User: The target is a WGR domain-containing protein from Burkholderiaceae.

Target sequence: MSEKRPQPSERHPTTADDYDVFCGEQIDSAGRYFGLLRIRRKYDGRIIYPFEGCSRAGPCATGPEARREALALADALIRADIATPEP

Starting nanobody, numbered sequentially along its chain: EVQLVESGGRLVRTGGSLRLSCAASGDISSIIFIGWFRQAPGKEREVVAEIRVGDGRTWHADFVKGRFTISRDNAKNTVYLQMNSLKPEDTAVYYCAAAGVIEGLLEYSHWGQGTQVTVSS

Here is the predicted structure of the unmutated complex.
């Protein structure tokens, strides 16, 4: 049995499996596509994205481009949180 | 606009069960997540469980796994929190909340007024 999560008293993330990522797309009134992104850290429920002052994924000409940007943003944010976890 | 009304909170004994309901009305087509939160006296509000409306995928906080289950009745636009094996530390006001897109970001922006759950020893 493999466990990647710390004991409750040591609560910190170690891998991307410690996060639940929602990725979607939205089109605005001007026809521009944005990636919709929500990242929840599983063990404590913290929302890592969105946060105050955050950048959105986009604008893009197509939905698939917007989703790709959202996934790239999620990857970057998760790596940063693993390195220096938000409290 | 979206309105959320919680119901079902009451006094129960340790080990008991209770089901909370959250009735959603208004422009519910814009809602992506519905969640249950709780706030005990002197503590910060904390997320208990969440359901993604589009596909029913659920998430539960570790402190309630195995005891609480979030579910949804699509026909009634109602989300439930089934609470089993209740403990005194589950005593709190329970809130239903909905997340949709606000200015391009997914945020919990609509909240019910809460329903009190009290678990006696």
């Amino acid at each position: 049995m493999s466990e990647k999560r710390p004991q409750p008293s040591e609560r910190h993330p170690t891998t991307a499996d410690d996060y639940d990522v929602f990725c979607g797309e939205q089109i605005d009134s001007a026809g521009r596509y944005f990636g919709l992104l929500r990242i929840r850290r599983k063990y404590d429920g913290r929302i890592i994205y969105p946060f105050e002052g955050c950048s959105r994924a986009g604008p893009c000409a197509t939905g698939p481009e917007a989703r790709r940007e959202a996934l790239a943003l999620a990857d970057a944010l998760i790596r940063a949180d693993i390195a220096t976890p938000e409290p | 606009e979206v309105q959320l009304v919680e119901s079902g909170g009451r006094l129960v004994r340790t080990g008991g069960s209770l089901r909370l309901s959250c009735a959603a009305s208004g422009d519910i087509s814009s809602i992506i997540f519905i969640g249950w939160f709780r706030q005990a006296p002197g503590k910060e509000r904390e997320v208990v469980a969440e359901i993604r409306v589009g596909d029913g995928r659920t998430w539960h906080a570790d402190f309630v796994k195995g005891r609480f289950t979030i579910s949804r009745d699509n026909a009634k636009n109602t989300v439930y929190l089934q609470m089993n094996s209740l403990k005194p530390e589950d005593t709190a006001v329970y809130y239903c909340a909905a997340a949709g897109v606000i200015e391009g970001l997914l945020e919990y922006s609509h909240w019910g007024q809460g329903t009190q759950v009290t678990v006696s020893s």

Advisor: All structures and binding outcomes here are computed predictions, not measurements.

User: The first design changes glutamate 107 to tryptophan in the binder's CDR3, where Glu107 only grazes target Pro50. Is predicted binding enhanced?

Advisor: No, greatly diminished, and the starting design remains the incumbent. No reliable bound arrangement emerges. The bulky ring may not fit, though the faint original contact explains little.

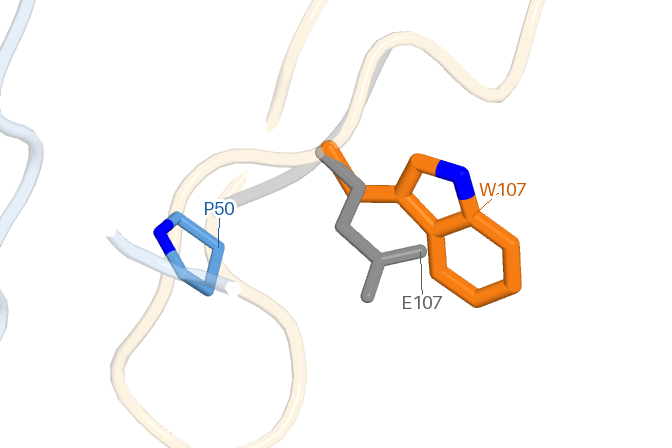
Glutamate 107 to tryptophan, overlaid on the earlier pose near target Pro50, with the old side chain gray, the new one orange and target residues blue. Here and below, any dashes link polar atoms that lie close in one sampled model; the description keeps to bonds found in a majority of the models.

User: Gly54 in CDR2 has no consistent contact with the target. Up, down, or flat: predicted binding after changing glycine 54 to serine?

Advisor: Down, with no dependable placement on the target. Contacts don't explain this; perhaps the loop needs a backbone shape that glycine adopts more easily.

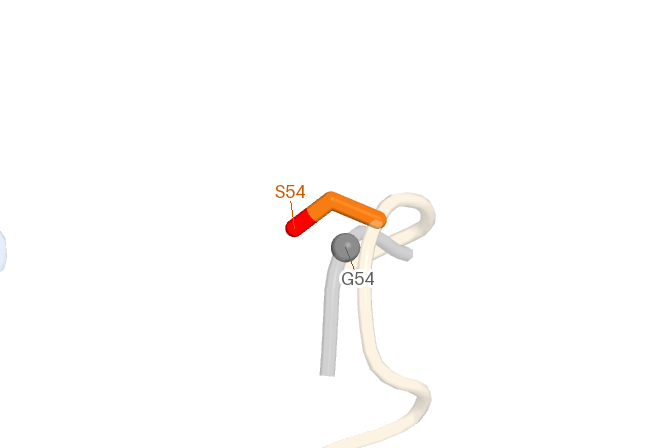
Glycine 54 to serine, with no target residue close enough to show.

User: Suppose I change glycine 104 to glutamate in CDR3, where Gly104 brushes target Gln26, Leu36 and Arg56. What happens to binding?

Advisor: Predicted binding increases greatly, making this the incumbent. Glu104 rests against target Phe34, although it also approaches the negative charge of target Asp28. The added packing may outweigh that repulsion.

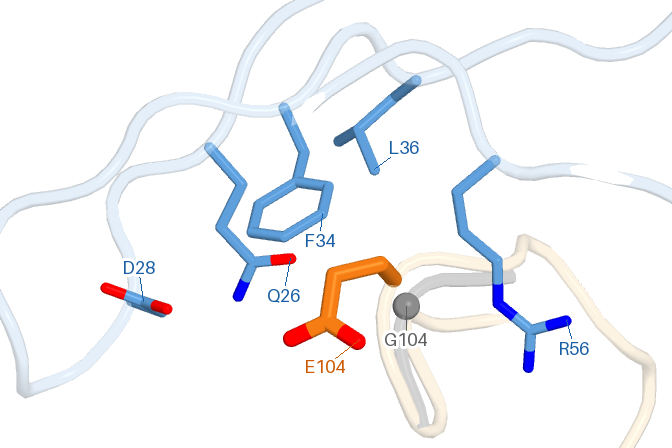
Glycine 104 to glutamate, with target Gln26, Asp28, Phe34, Leu36 and Arg56.

User: Phe33 in CDR1 lies against target Phe22 and Arg38. What does phenylalanine 33 to aspartate do to affinity?

Advisor: It is predicted to lower it sharply. Asp33 forms a salt bridge with Arg38 but gives up Phe22. Binder Ile32 also loses Phe22, and binder Trp59 loses its hydrogen bond to the backbone of target Lys42. A charge pair apparently cannot replace the aromatic packing.

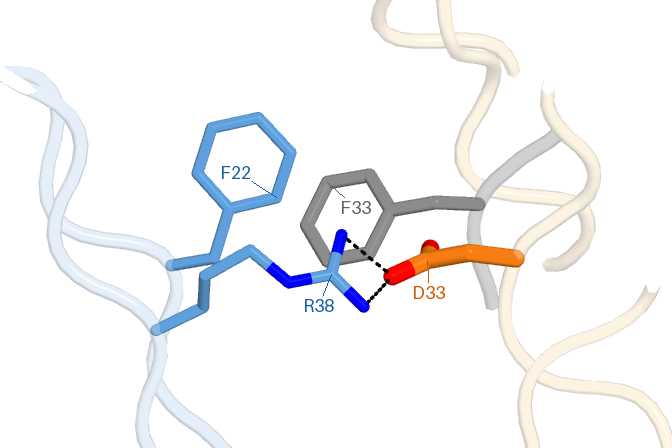
Phenylalanine 33 to aspartate, with target Phe22 and Arg38.

User: Leu105 in CDR3 nestles among target Tyr49, Pro50, Cys54 and Arg56. Is modelled binding enhanced by changing leucine 105 to arginine?

Advisor: No, severely diminished, and the binder's placement becomes uncertain. A long, positive side chain probably suits neither this largely nonpolar patch nor the neighboring Arg56.

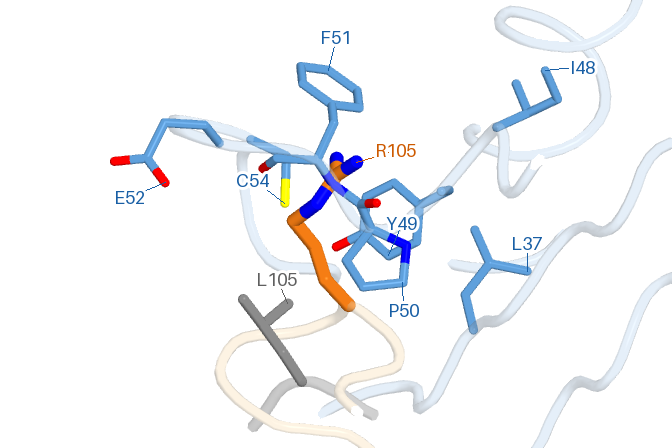
Leucine 105 to arginine, overlaid on the earlier pose near target Tyr49, Pro50 and Cys54.

User: Glu103 in CDR3 hydrogen-bonds through its backbone to target Arg56. Up, down, or flat: expected binding after glutamate 103 to aspartate?

Advisor: Essentially flat, so the incumbent keeps Glu103. Asp103 makes the same backbone bond, which is probably why shortening the side chain matters little.

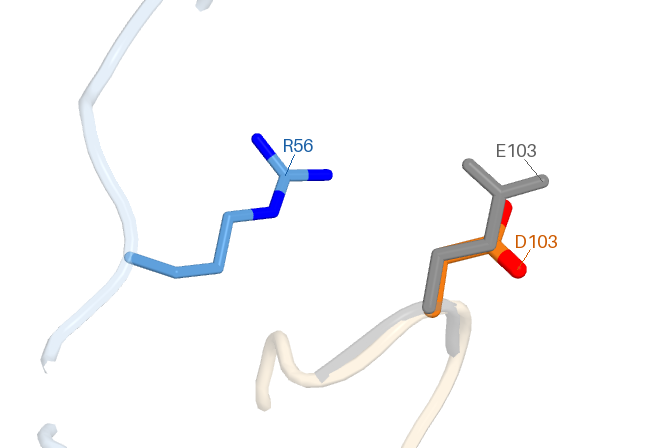
Glutamate 103 to aspartate, with target Arg56.

User: Suppose I change the binder's phenylalanine 33 to glutamine, replacing the ring that meets target Phe22 and Arg38. What happens?

Advisor: Predicted binding decreases steeply, and no convincing complex emerges. Since neutral glutamine suffers as well as charged aspartate, losing the ring is the likely common cause.

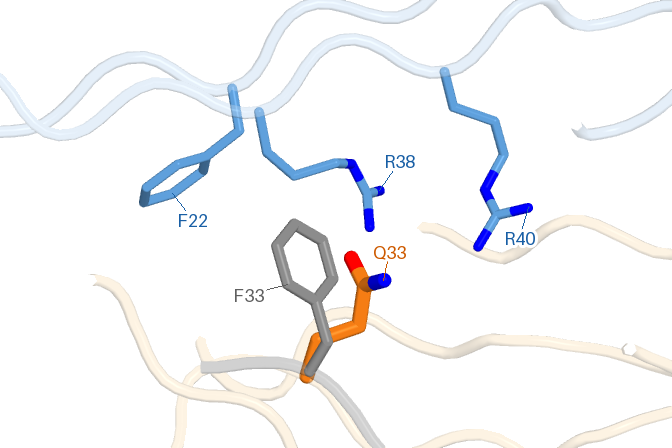
Phenylalanine 33 to glutamine, overlaid on the earlier pose near target Phe22, Arg38 and Arg40.

User: Glu50 in CDR2 forms salt bridges with target Arg38 and Arg40. What does glutamate 50 to tyrosine do to computed affinity?

Advisor: Lowers it greatly, leaving the bound arrangement unresolved. Tyrosine is bulkier and uncharged, so it presumably deprives both arginines of their negative partner.

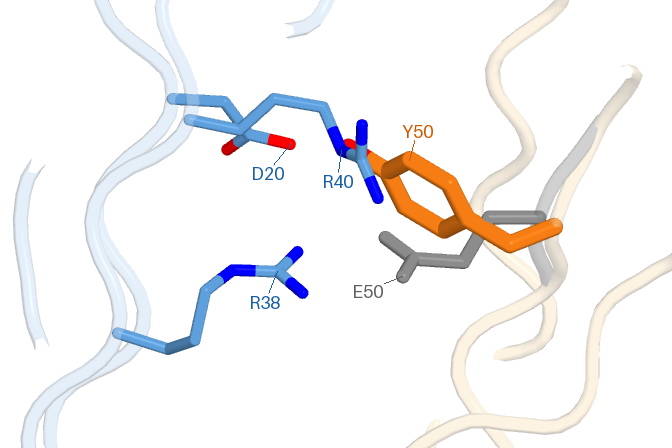
Glutamate 50 to tyrosine, overlaid on the earlier pose near target Asp20, Arg38 and Arg40.

User: Back to binder Leu105, against target Tyr49, Pro50, Cys54 and Arg56. Is predicted binding enhanced by leucine 105 to isoleucine?

Advisor: No, diminished. Ile105 keeps Pro50 and Arg56 but loses Tyr49 and Cys54. Isoleucine is similarly hydrophobic but branches nearer the backbone, so shape seems to matter here too.

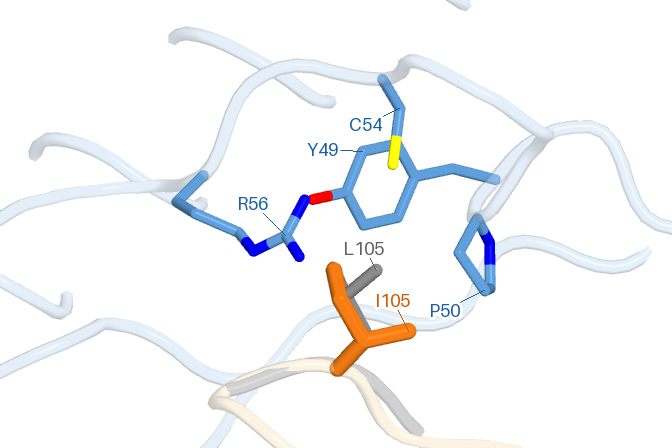
Leucine 105 to isoleucine, with target Tyr49, Pro50, Cys54 and Arg56.

User: Leu106 in CDR3 sits against target Phe22 and Arg38. Up, down, or flat: modelled binding after leucine 106 to phenylalanine?

Advisor: Down. Phe106 keeps both partners and also reaches target Leu36 and Leu37, so the contacts alone don't explain the decline. The larger ring may crowd the site.

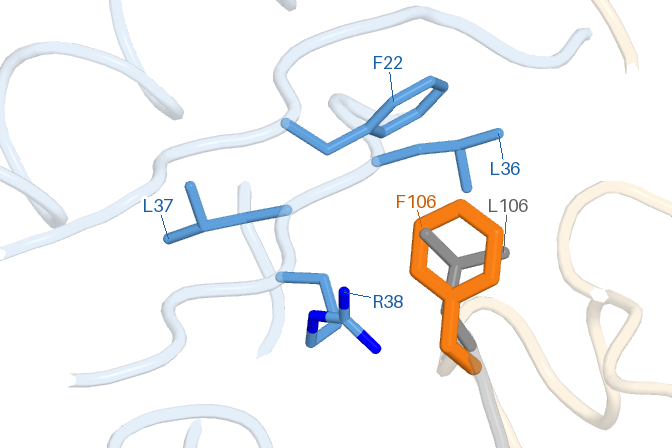
Leucine 106 to phenylalanine, with target Phe22, Leu36, Leu37 and Arg38.

User: What happens if I instead change leucine 106 to glutamate, at that same contact with target Phe22 and Arg38?

Advisor: Binding is expected to decrease sharply, and the binder has no well-defined position. Glutamate could in principle pair with Arg38, but burying a charge beside Phe22 probably costs more than it returns.

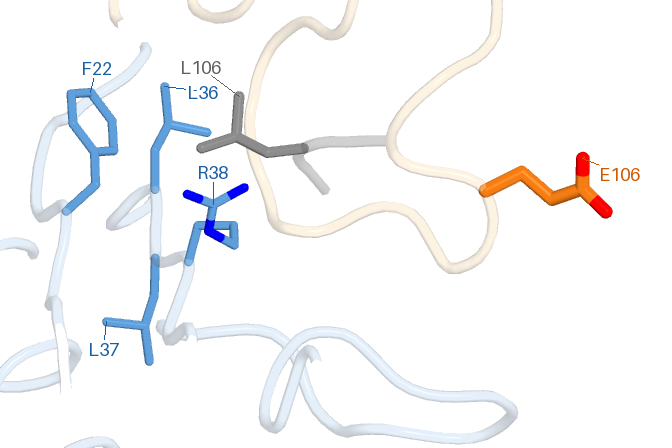
Leucine 106 to glutamate, overlaid on the earlier pose near target Phe22, Leu36, Leu37 and Arg38.

User: What does the binder's leucine 105 to glutamate do to affinity, given that the leucine touches target Tyr49, Pro50, Cys54 and Arg56?

Advisor: It lowers predicted affinity greatly, with no trustworthy complex. Despite the nearby Arg56, negative charge fares poorly just as positive charge does, suggesting that nonpolar packing is what counts.

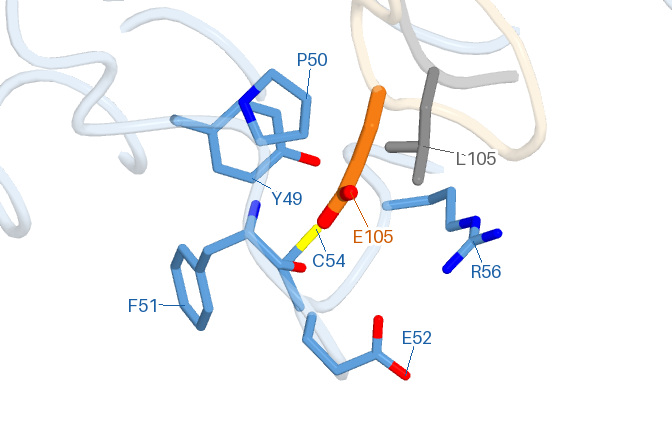
Leucine 105 to glutamate, overlaid on the earlier pose near target Tyr49, Pro50, Cys54 and Arg56.

User: Changing leucine 105 to glutamine offers that same target patch a neutral side chain. Is computed binding enhanced?

Advisor: No, strongly diminished, and the placement is again uncertain. Even without a charge, a polar group appears to be a poor substitute for leucine's hydrocarbon tip.

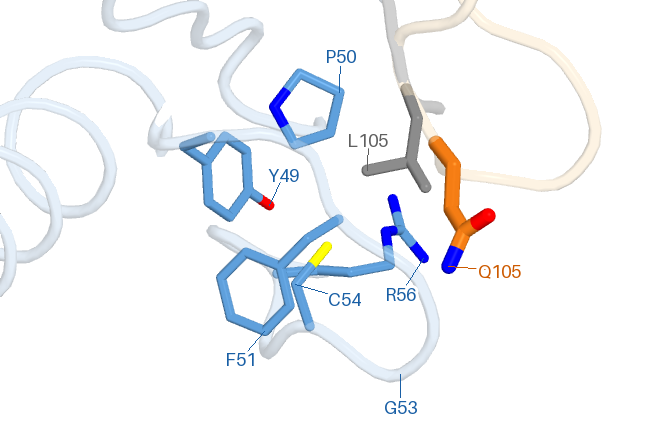
Leucine 105 to glutamine, with target Tyr49, Pro50, Cys54 and Arg56.

User: Back to binder Leu106, beside target Phe22 and Arg38. Up, down, or flat: predicted binding after leucine 106 to isoleucine?

Advisor: Up. This design becomes the incumbent, carrying both Glu104 and Ile106. Isoleucine touches the same target residues, so no new partner explains the gain. Its branching may fit the surface better or steady the loop.

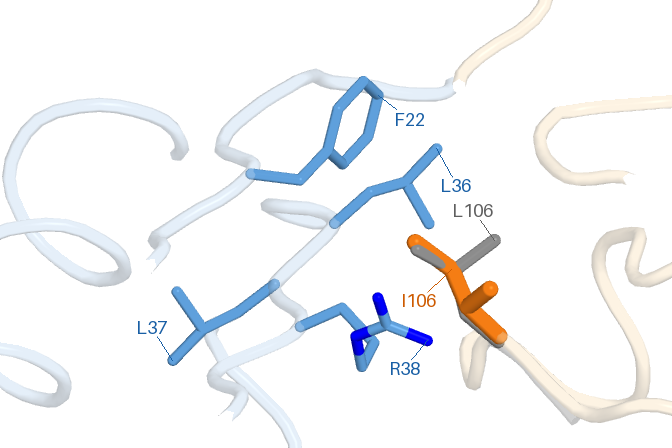
Leucine 106 to isoleucine, with target Phe22, Leu36, Leu37 and Arg38.

User: In this incumbent, Leu105 still meets target Tyr49, Pro50, Cys54 and Arg56. What happens if I change leucine 105 to arginine here?

Advisor: Predicted binding again decreases greatly. The binder shifts, and Arg105 retains only Pro50. Binder Glu103 loses its backbone bond to target Arg56, binder Glu104 leaves target Phe34, and binder Arg57 moves away from the like-charged target Lys42. One mismatch seems to unsettle the wider interface.

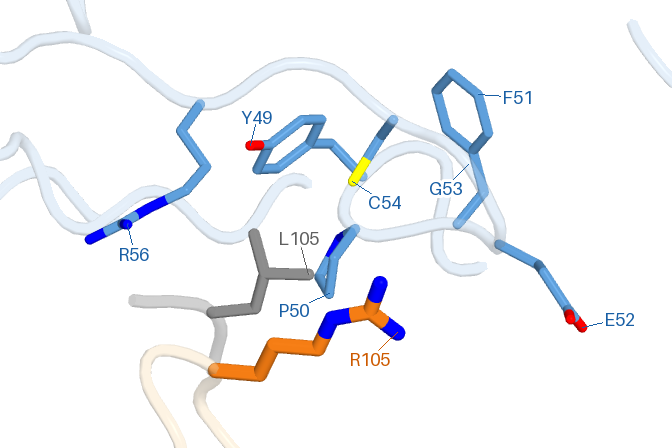
Leucine 105 to arginine, with target Tyr49, Pro50, Cys54 and Arg56.

User: Binder Glu50 pairs with target Arg38 and Arg40. What does glutamate 50 to glutamine do to expected affinity?

Advisor: Lowers it sharply, with no reliable bound structure. Glutamine is nearly the same size but neutral. Together with the tyrosine result, this points to the negative charge as the feature that matters.

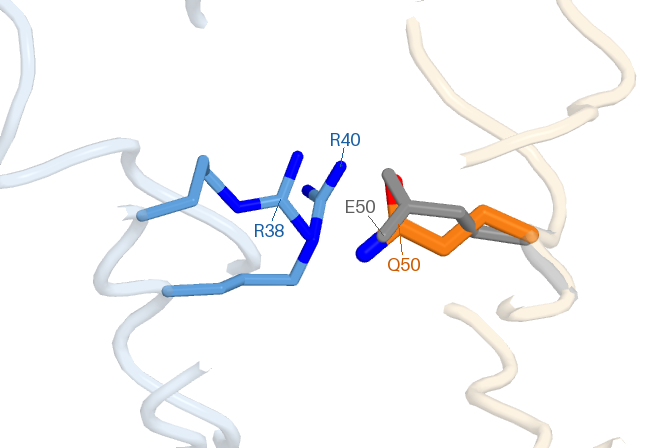
Glutamate 50 to glutamine, overlaid on the earlier pose near target Arg38 and Arg40.

User: Which design is best overall?

Advisor: The incumbent combining glycine 104 to glutamate with leucine 106 to isoleucine. It is predicted to bind far better than the starting nanobody, and its interface is modelled with confidence.

Its sequence: EVQLVESGGRLVRTGGSLRLSCAASGDISSIIFIGWFRQAPGKEREVVAEIRVGDGRTWHADFVKGRFTISRDNAKNTVYLQMNSLKPEDTAVYYCAAAGVIEELIEYSHWGQGTQVTVSS

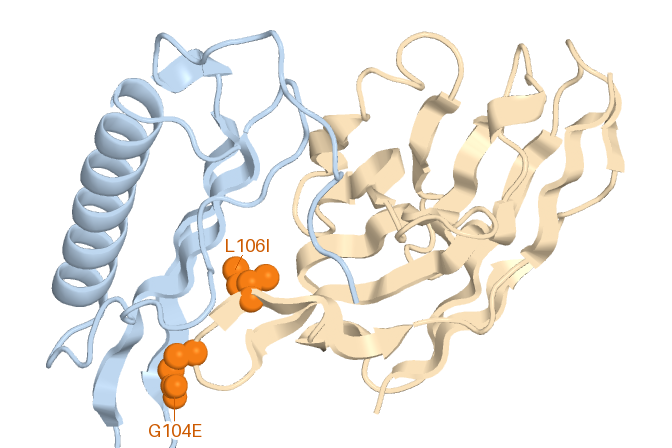
The final complex, with the target pale blue, the binder pale orange and the changed side chains, Glu104 and Ile106, as orange spheres.

User: What does this target want from a binder?

Advisor: The predictions favor a negative charge at binder position 50, facing target Arg38 and Arg40, together with well-fitted hydrophobic side chains. That means phenylalanine at 33 and isoleucine at 106 against target Phe22 and Arg38, and leucine at 105 against target Tyr49, Pro50, Cys54 and Arg56. They also favor glutamate over glycine at 104, where it reaches target Phe34, while 103 accepts either acidic residue. Binder Ile32, Arg52, Arg57, Trp59 and Val101 contact the target too, but their alternatives are untested.

On the binder, the predictions argue against removing the charge at 50, putting polar or charged residues at 33 or 105, and using glutamate or phenylalanine at 106. They also disfavor serine at 54 and tryptophan at 107, although the original residues make little or no contact. Even conservative changes depend on the site: leucine to isoleucine is favored at 106 and disfavored next door at 105.